Q: The target is crossover junction endodeoxyribonuclease RuvC from unclassified Candidatus Omnitrophota, possibly a single domain of it.

Target sequence: MRIAGVDPGTIHAGVGIIDGSGREPKLIFSGTIHTTGNKLISVRLELIYTELKTVFERWKPDVVALENVFYNKNFQSAVRVGEARAAAMIAARACAISVVEYAPARVKQAVCGNGRASKEQVQYMVRHILNVRRPLDPDSADALAVALCHLNTRGRGVLQYAPTISAGRGIRSRVL

Starting minibinder: MSEEEELERKIIRLEYDVLDEDGEVMAGVIVLMKPRDAPEFLRLVLALPGIRYRIFVENEDEQ

The two are predicted to dock like this:
């Protein structure tokens, strides 16, 4: 089973793909997309869509996992993140790939065992779990964390996406 | 060590720019993958217009 994770952003977007078919997850692909200059938002979103679609076409993940974002104190930043998430969803659908979403605290809890873990802790644990000895770009590491969250939910307990099951027995955010 | 074992310890870092019609960079992409995966991915990337790329072969354990 191949799982893609995406860390969406209009300036920096991360993508990672893992194989969860074995006893340990394996890193298949990691990538970061940087849009540069002061290009129009529509141009930047098209680039993100095109590049993600290329990745999904090559590795054909069974599912794309996204982080669901409700954090923002800044309205413009929330809008930009939403736009980038939409581009990623559309790229997945263009390849006939299902999309699932996870809350940030759930990603942190799945990867670190602590829903309030720092970004640095998440990135460290991603490298450890995937046995990656080289540094990863932060956006790629965050994307892989979302993929690992989905694997942990699906492969280690009842696999469900929905707020309604977040309090139930069907969600094991940590397997140790 | 066999060539297959040596290759499995390698990783490809592909860096590419997406250029506009004036040759200005619109986006930069950095991807890491196993060597066996690189030919088809590069083929897909090069089907897009305005691509400039560099390929690096690194050991999986390097910085």
């Amino acid at each position: 089973m191949r799982i893609a994770g995406v860390d969406p952003g209009t300036i920096h977007a991360g993508v990672g793909i893992i194989d969860g078919s074995g006893r340990e997850p394996k890193l298949i692909f990691s990538g970061t997309i940087h849009t540069t200059g002061n290009k129009l938002i529509s141009v930047r979103l098209e680039l993100i869509y095109t590049e993600l679609k290329t990745v999904f076409e090559r590795w054909k993940p069974d599912v794309v996992a996204l982080e669901n974002v409700f954090y923002n104190k800044n309205f413009q930043s929330a809008v930009r993140v939403g736009e980038a998430r939409a581009a990623a969803m559309i790229a997945a659908r263009a390849c006939a790939i299902s999309v699932v979403e996870y809350a940030p605290a759930r990603v942190k809890q799945a990867v670190c065992g602590n829903g309030r873990a720092s970004k640095e802790q998440v990135q460290y644990m991603v490298r450890h779990i995937l046995n990656v000895r080289r540094p990863l770009d932060p956006d790629s590491a965050d994307a892989l964390a979302v993929a690992l969250c989905h694997l942990n939910t699906r492969g280690r307990g009842v696999l469900q996406y929905a707020p309604t099951i977040s309090a139930g027995r069907g969600i094991r955010s940590r397997v140790l | 060590m066999s060539e297959e074992e040596e290759l499995e310890r390698k990783i490809i870092r592909l860096e590419y720019d997406v250029l506009d019609e004036d040759g200005e960079v619109m986006a930069g992409v950095i991807v890491l993958m196993k060597p066996r995966d690189a030919p088809e991915f590069l083929r897909l990337v090069l089907a897009l217009p305005g691509i400039r790329y560099r390929i690096f072969v690194e050991n999986e354990d390097e910085q």

A: Every structure and binding effect here is a computer prediction, not a measurement.

Q: What does L44A do to the binder?

A: The mutant is predicted to bind more weakly. L44, on the binder's second helix, lies against target R58, and alanine probably cannot reach that far. With no reliable pose for the mutant, this is only an inference. The start remains the working design.

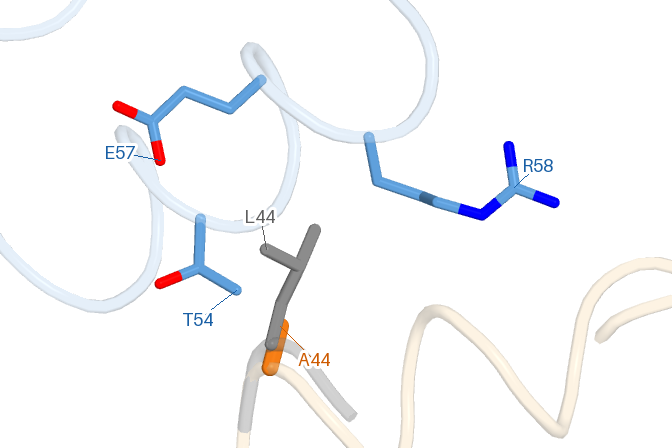
L44A near target T54, E57 and R58, with the old side chain gray, the new one orange and target residues blue. Dashes in these pictures mark polar contacts in a single prediction; a bond that most other predictions lack is treated as absent in the text.

Q: What about V18Q+G28E+L44R?

A: It is inferior by the score and is dropped. Originally, binder V18 touches target L47, G28 pairs its backbone with target H34, and L44 meets target R58. Arginine might repel R58, but the mutant's placement is uncertain and no single mutation can be blamed.

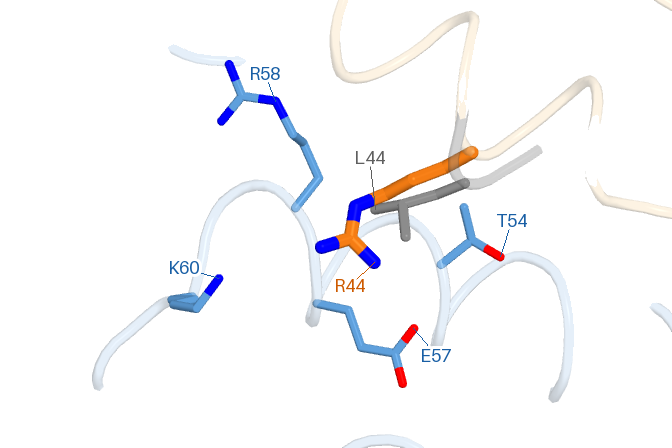
L44R with target T54, E57, R58 and K60.

Q: And V18L alone?

A: Predicted binding is weaker, so valine stays. This position on the binder's first strand rests on target L47. Leucine is also hydrophobic but differently shaped, and may fit less well, though there is no dependable pose to show it.

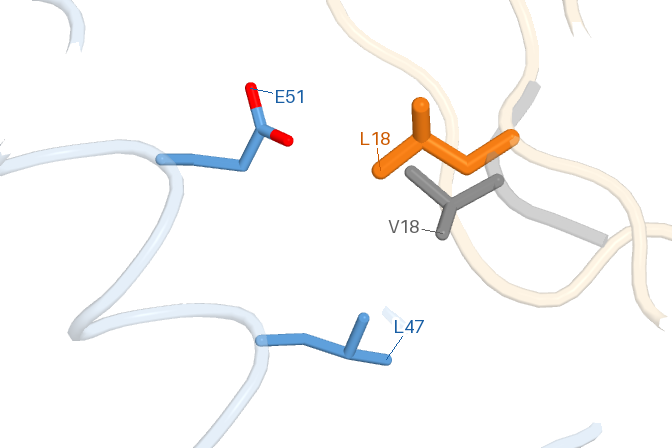
V18L beside target L47 and E51.

Q: How does L44H fare?

A: It is also inferior by the score, with no trustworthy pose. Alanine and histidine both fall short here, suggesting that leucine's nonpolar bulk suits the hydrocarbon stem of target R58. Leucine is retained.

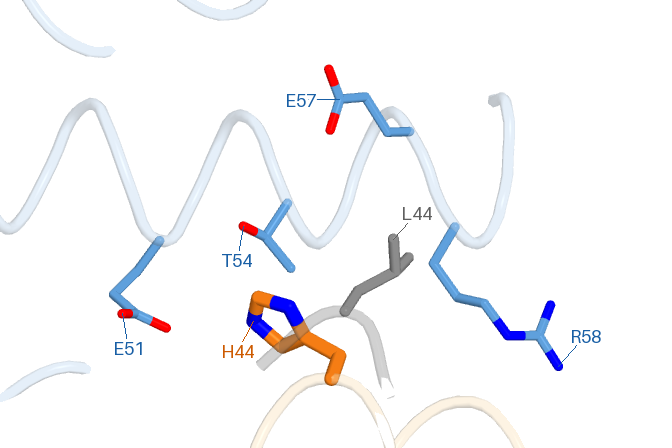
L44H with target E51, T54, E57 and R58.

Q: What happens with V31T?

A: The mutant is predicted to bind far more tightly and becomes the working design. Position 31 is on the binder's second strand, which pairs with a target strand. Threonine keeps valine's branched shape while adding a hydroxyl, and both touch target F29 and G31, so the contacts leave the gain unexplained.

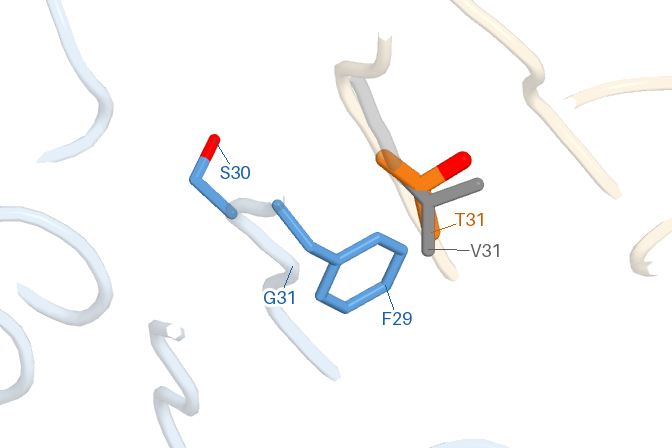
V31T with target F29, S30 and G31.

Q: What does L32A+D37M+F41L do?

A: It is far inferior by the score and is discarded. Binder L32 lay against target R134, D37 formed a salt bridge with target R58, and F41 nestled among target F29, T54, V55, R58 and W59. Losing the charge or the ring could be costly, but the pose is unreliable and the effects cannot be separated.

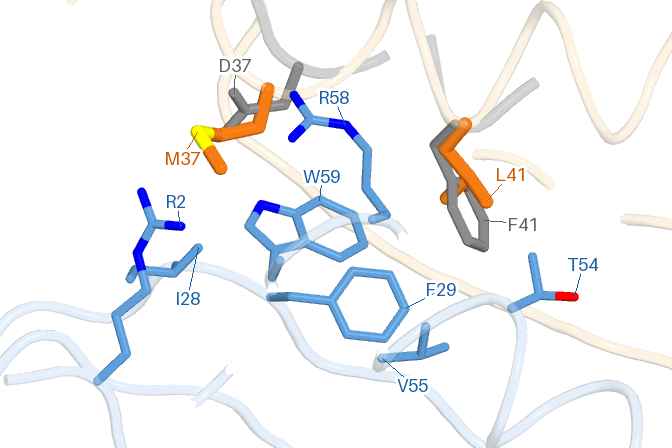
F41L and D37M laid onto the earlier design's pose, with target residues including F29, R58 and W59.

Q: And D37E?

A: It is predicted to bind much more weakly, so aspartate stays. From the binder's second helix, glutamate still forms the salt bridge with target R58 and touches target W59, even adding a hydrogen bond to it. It loses the close packing against R58, perhaps because it is longer, but the contacts hardly account for so large a drop.

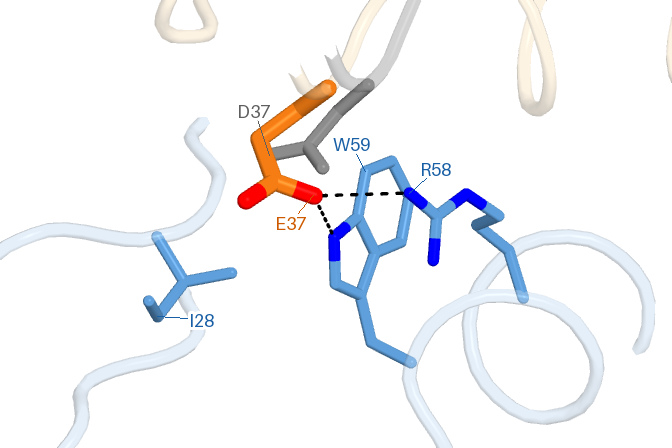
D37E with target I28, R58 and W59.

Q: What about E62A?

A: The score is essentially unchanged, and the mutation is not kept. In the binder's tail, glutamate only grazes target R134, and alanine grazes R133 and R134, so the charge seems to contribute little.

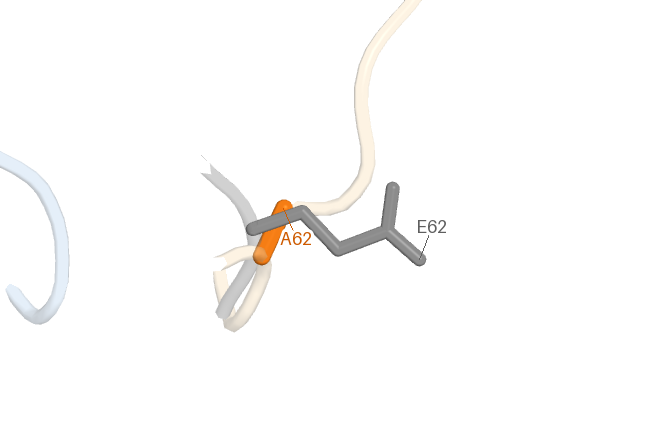
E62A, with no target residue close enough to be drawn.

Q: How does M33A do?

A: Predicted binding is far weaker, and methionine stays. From the binder's second strand, M33 sits against target F29 and W59. Alanine would presumably leave a gap beside those rings, although the mutant cannot be placed with confidence.

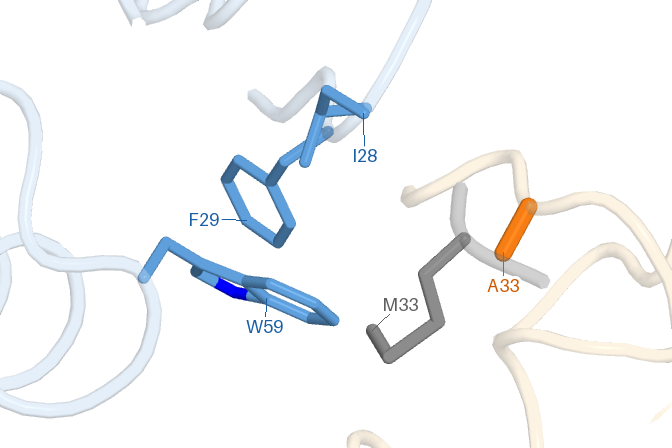
M33A with target I28, F29 and W59.

Q: What comes of L32Y?

A: It is superior by the score and becomes the working design. Like leucine, tyrosine pairs its backbone with target S30 and lies against target R134, and aromatic rings often suit arginine. Elsewhere, binder R13 no longer sits near the like-charged R134, while binder E58 loses its salt bridge to R134 and binder D37 its contact with target W59. Which change matters is unclear.

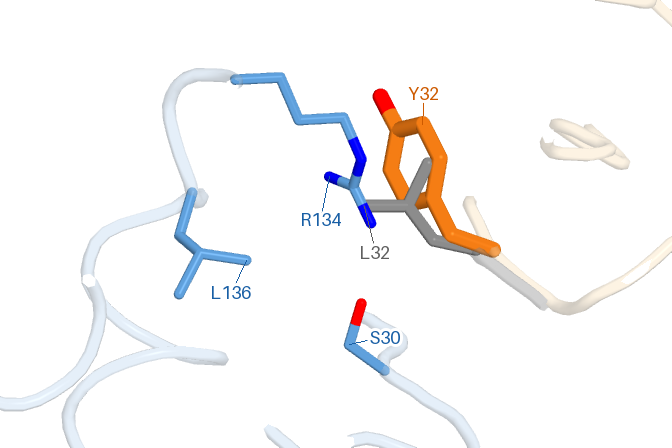
L32Y with target S30, R134 and L136.

Q: And V18H+G28E+I30T?

A: This mutant is predicted to bind more tightly, and all three mutations enter the working design. Binder H18 keeps the contact with target L47 and adds a hydrogen bond to target E51. Binder E28 and T30 preserve the backbone pairing with target H34 and T32. The new bond may help, but no mutant isolates it.

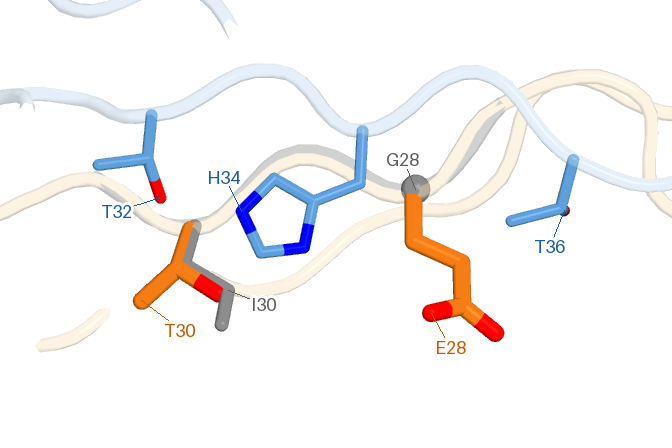
G28E and I30T with target T32, H34 and T36.

Q: What does E60N do?

A: Predicted binding is about the same, so it is left out. Either residue in the binder's tail merely brushes target R133 and R134.

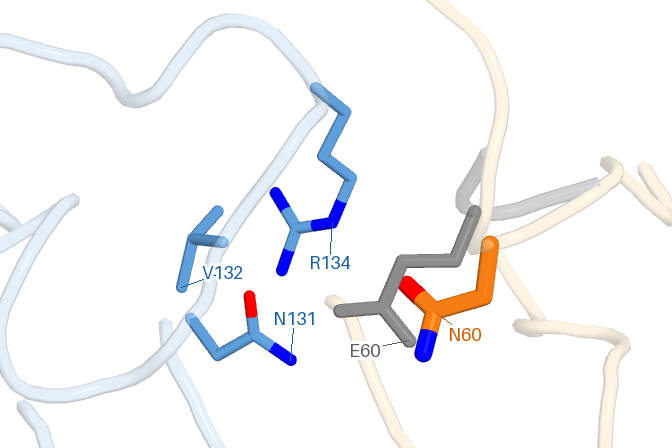
E60N with target N131, V132 and R134.

Q: How about F41Y?

A: It is level by the score, and phenylalanine stays. On the binder's second helix, tyrosine retains the contacts with target F29, T54, V55 and R58 and also reaches W59. The site appears to tolerate the hydroxyl without rewarding it.

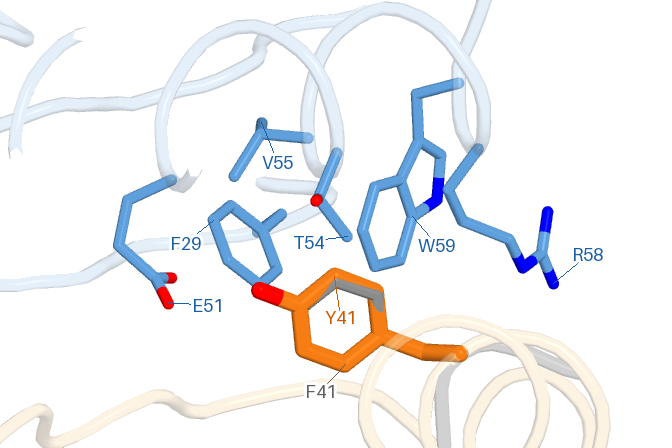
F41Y among target F29, E51, T54, V55, R58 and W59.

Q: And E40D?

A: It makes no real difference to predicted binding and is not adopted. Both acids lie against target R58, so length seems less critical here than at binder position 37 on the same helix.

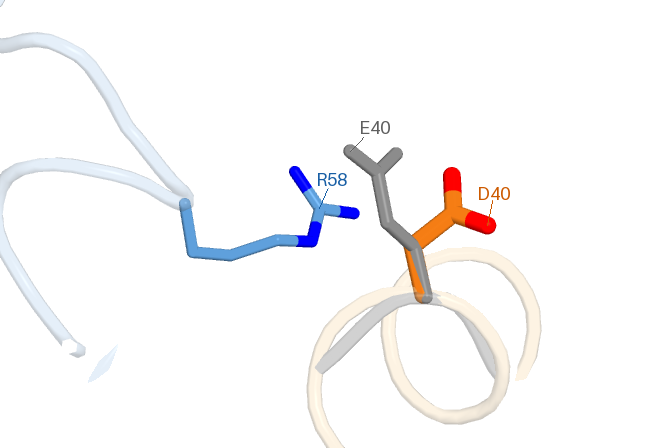
E40D beside target R58.

Q: What happens with K34R?

A: The score hardly moves, and lysine stays. In this binder loop, either positive side chain makes only glancing contact with target I28.

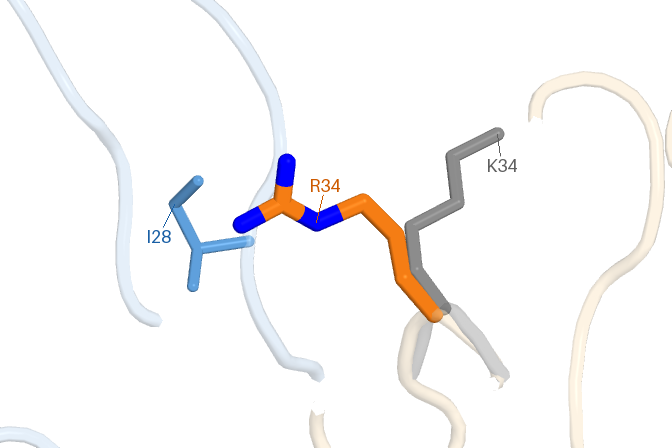
K34R beside target I28.

Q: What about Y32A?

A: It is predicted to bind about as tightly, and tyrosine is retained. Alanine keeps the backbone pairing with target S30 but loses the contact with target R134. Meanwhile, binder E60 gains a salt bridge to R134 and a hydrogen bond to the backbone of target R133, which may compensate. The ring thus looks dispensable in this design.

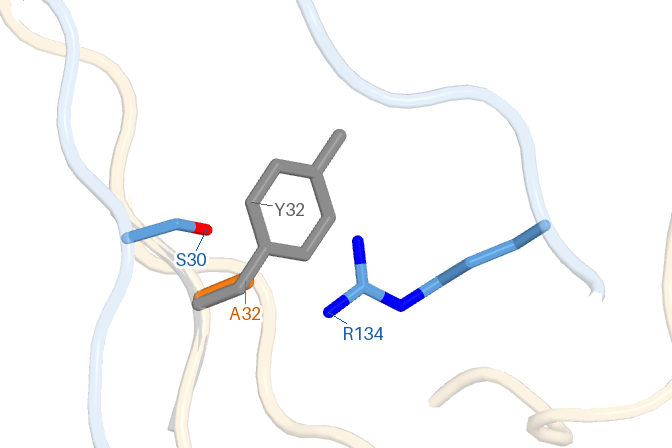
Y32A with target S30 and R134.

Q: How does I11V+M26F+Q63N fare?

A: It is comparable by the score and is set aside. Binder position 11 only skims target R134 either way, and N63 loses glutamine's contact with it. Binder F26 keeps the backbone pairing with target T36 but trades target L47 for K39 and V43. Binder A27 picks up L47 and binder E60 forms a salt bridge with R134, so gains and losses may cancel.

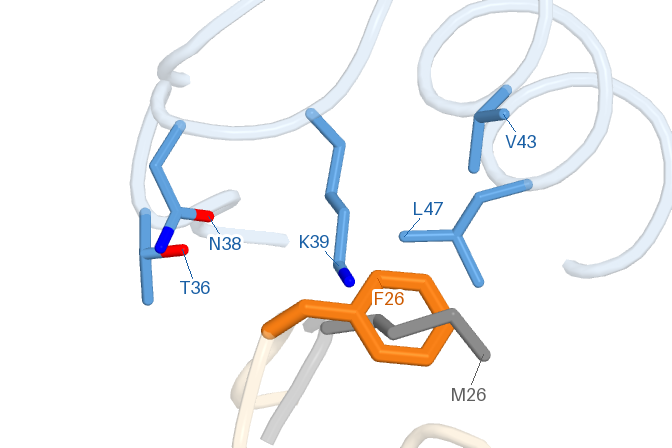
M26F with target T36, N38, K39, V43 and L47.

Q: And T30S?

A: Predicted binding holds steady, and threonine stays. The backbone pairing with target T32 needs no methyl group and survives. Binder E60 gains a backbone hydrogen bond with target R134, to no evident benefit.

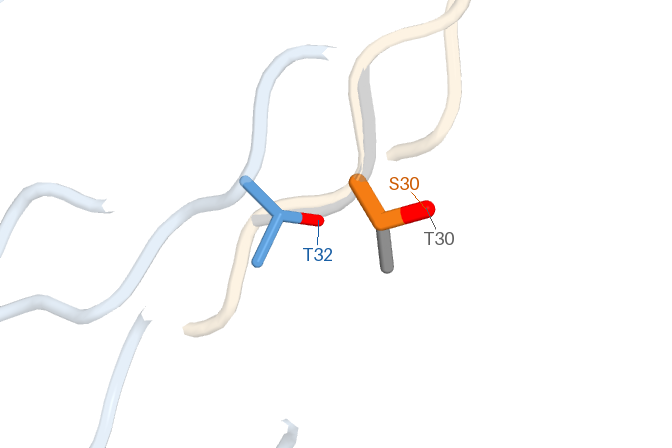
T30S beside target T32.

Q: What does V25I do?

A: It scores much the same and is not carried forward. In the loop before the binder's second strand, valine scarcely reaches target T36, whereas the mutant makes a hydrogen bond involving backbone there. Evidently an added contact need not improve the prediction.

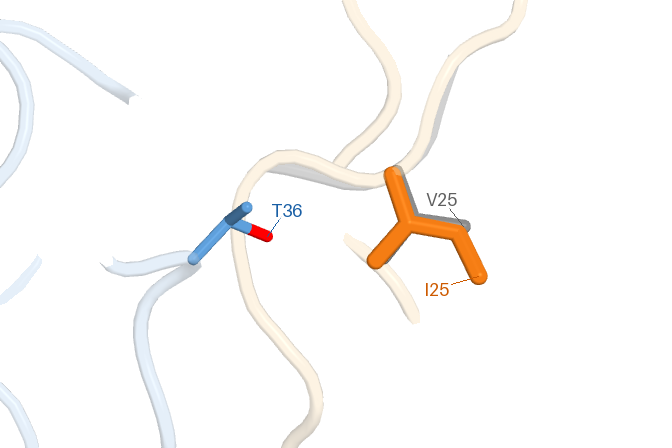
V25I beside target T36.

Q: Which design is best overall?

A: The one carrying V18H+G28E+I30T+V31T+L32Y. It is predicted to bind far more tightly than the start, with a confidently modelled interface.

Final sequence: MSEEEELERKIIRLEYDHLDEDGEVMAEVTTYMKPRDAPEFLRLVLALPGIRYRIFVENEDEQ

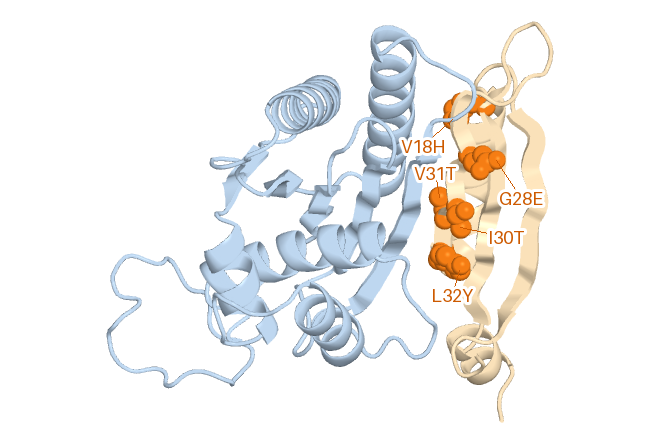
The whole final complex, with the target pale blue, the binder pale orange and side chains that differ from the start as orange spheres.

Q: What does this target want from a binder?

A: The predictions favor a strand, binder positions 26 to 32, whose backbone pairs with target T36, H34, T32 and S30. Side chains at binder 30 and 32 have some latitude, though tyrosine beat leucine at 32. Threonine is strongly preferred over valine at binder 31, against target F29.

Around target F29, R58 and W59, they favor methionine at binder 33, a short acid at 37, an aromatic ring at 41 and leucine at 44. Binder Y16 and H18 offer hydrogen bonds to target E51, although histidine was favored only alongside other mutations.

They argue against alanine at binder 33, glutamate at 37, alanine or histidine at 44, and leucine at 18. The loop and tail mutations tried bring little predicted gain.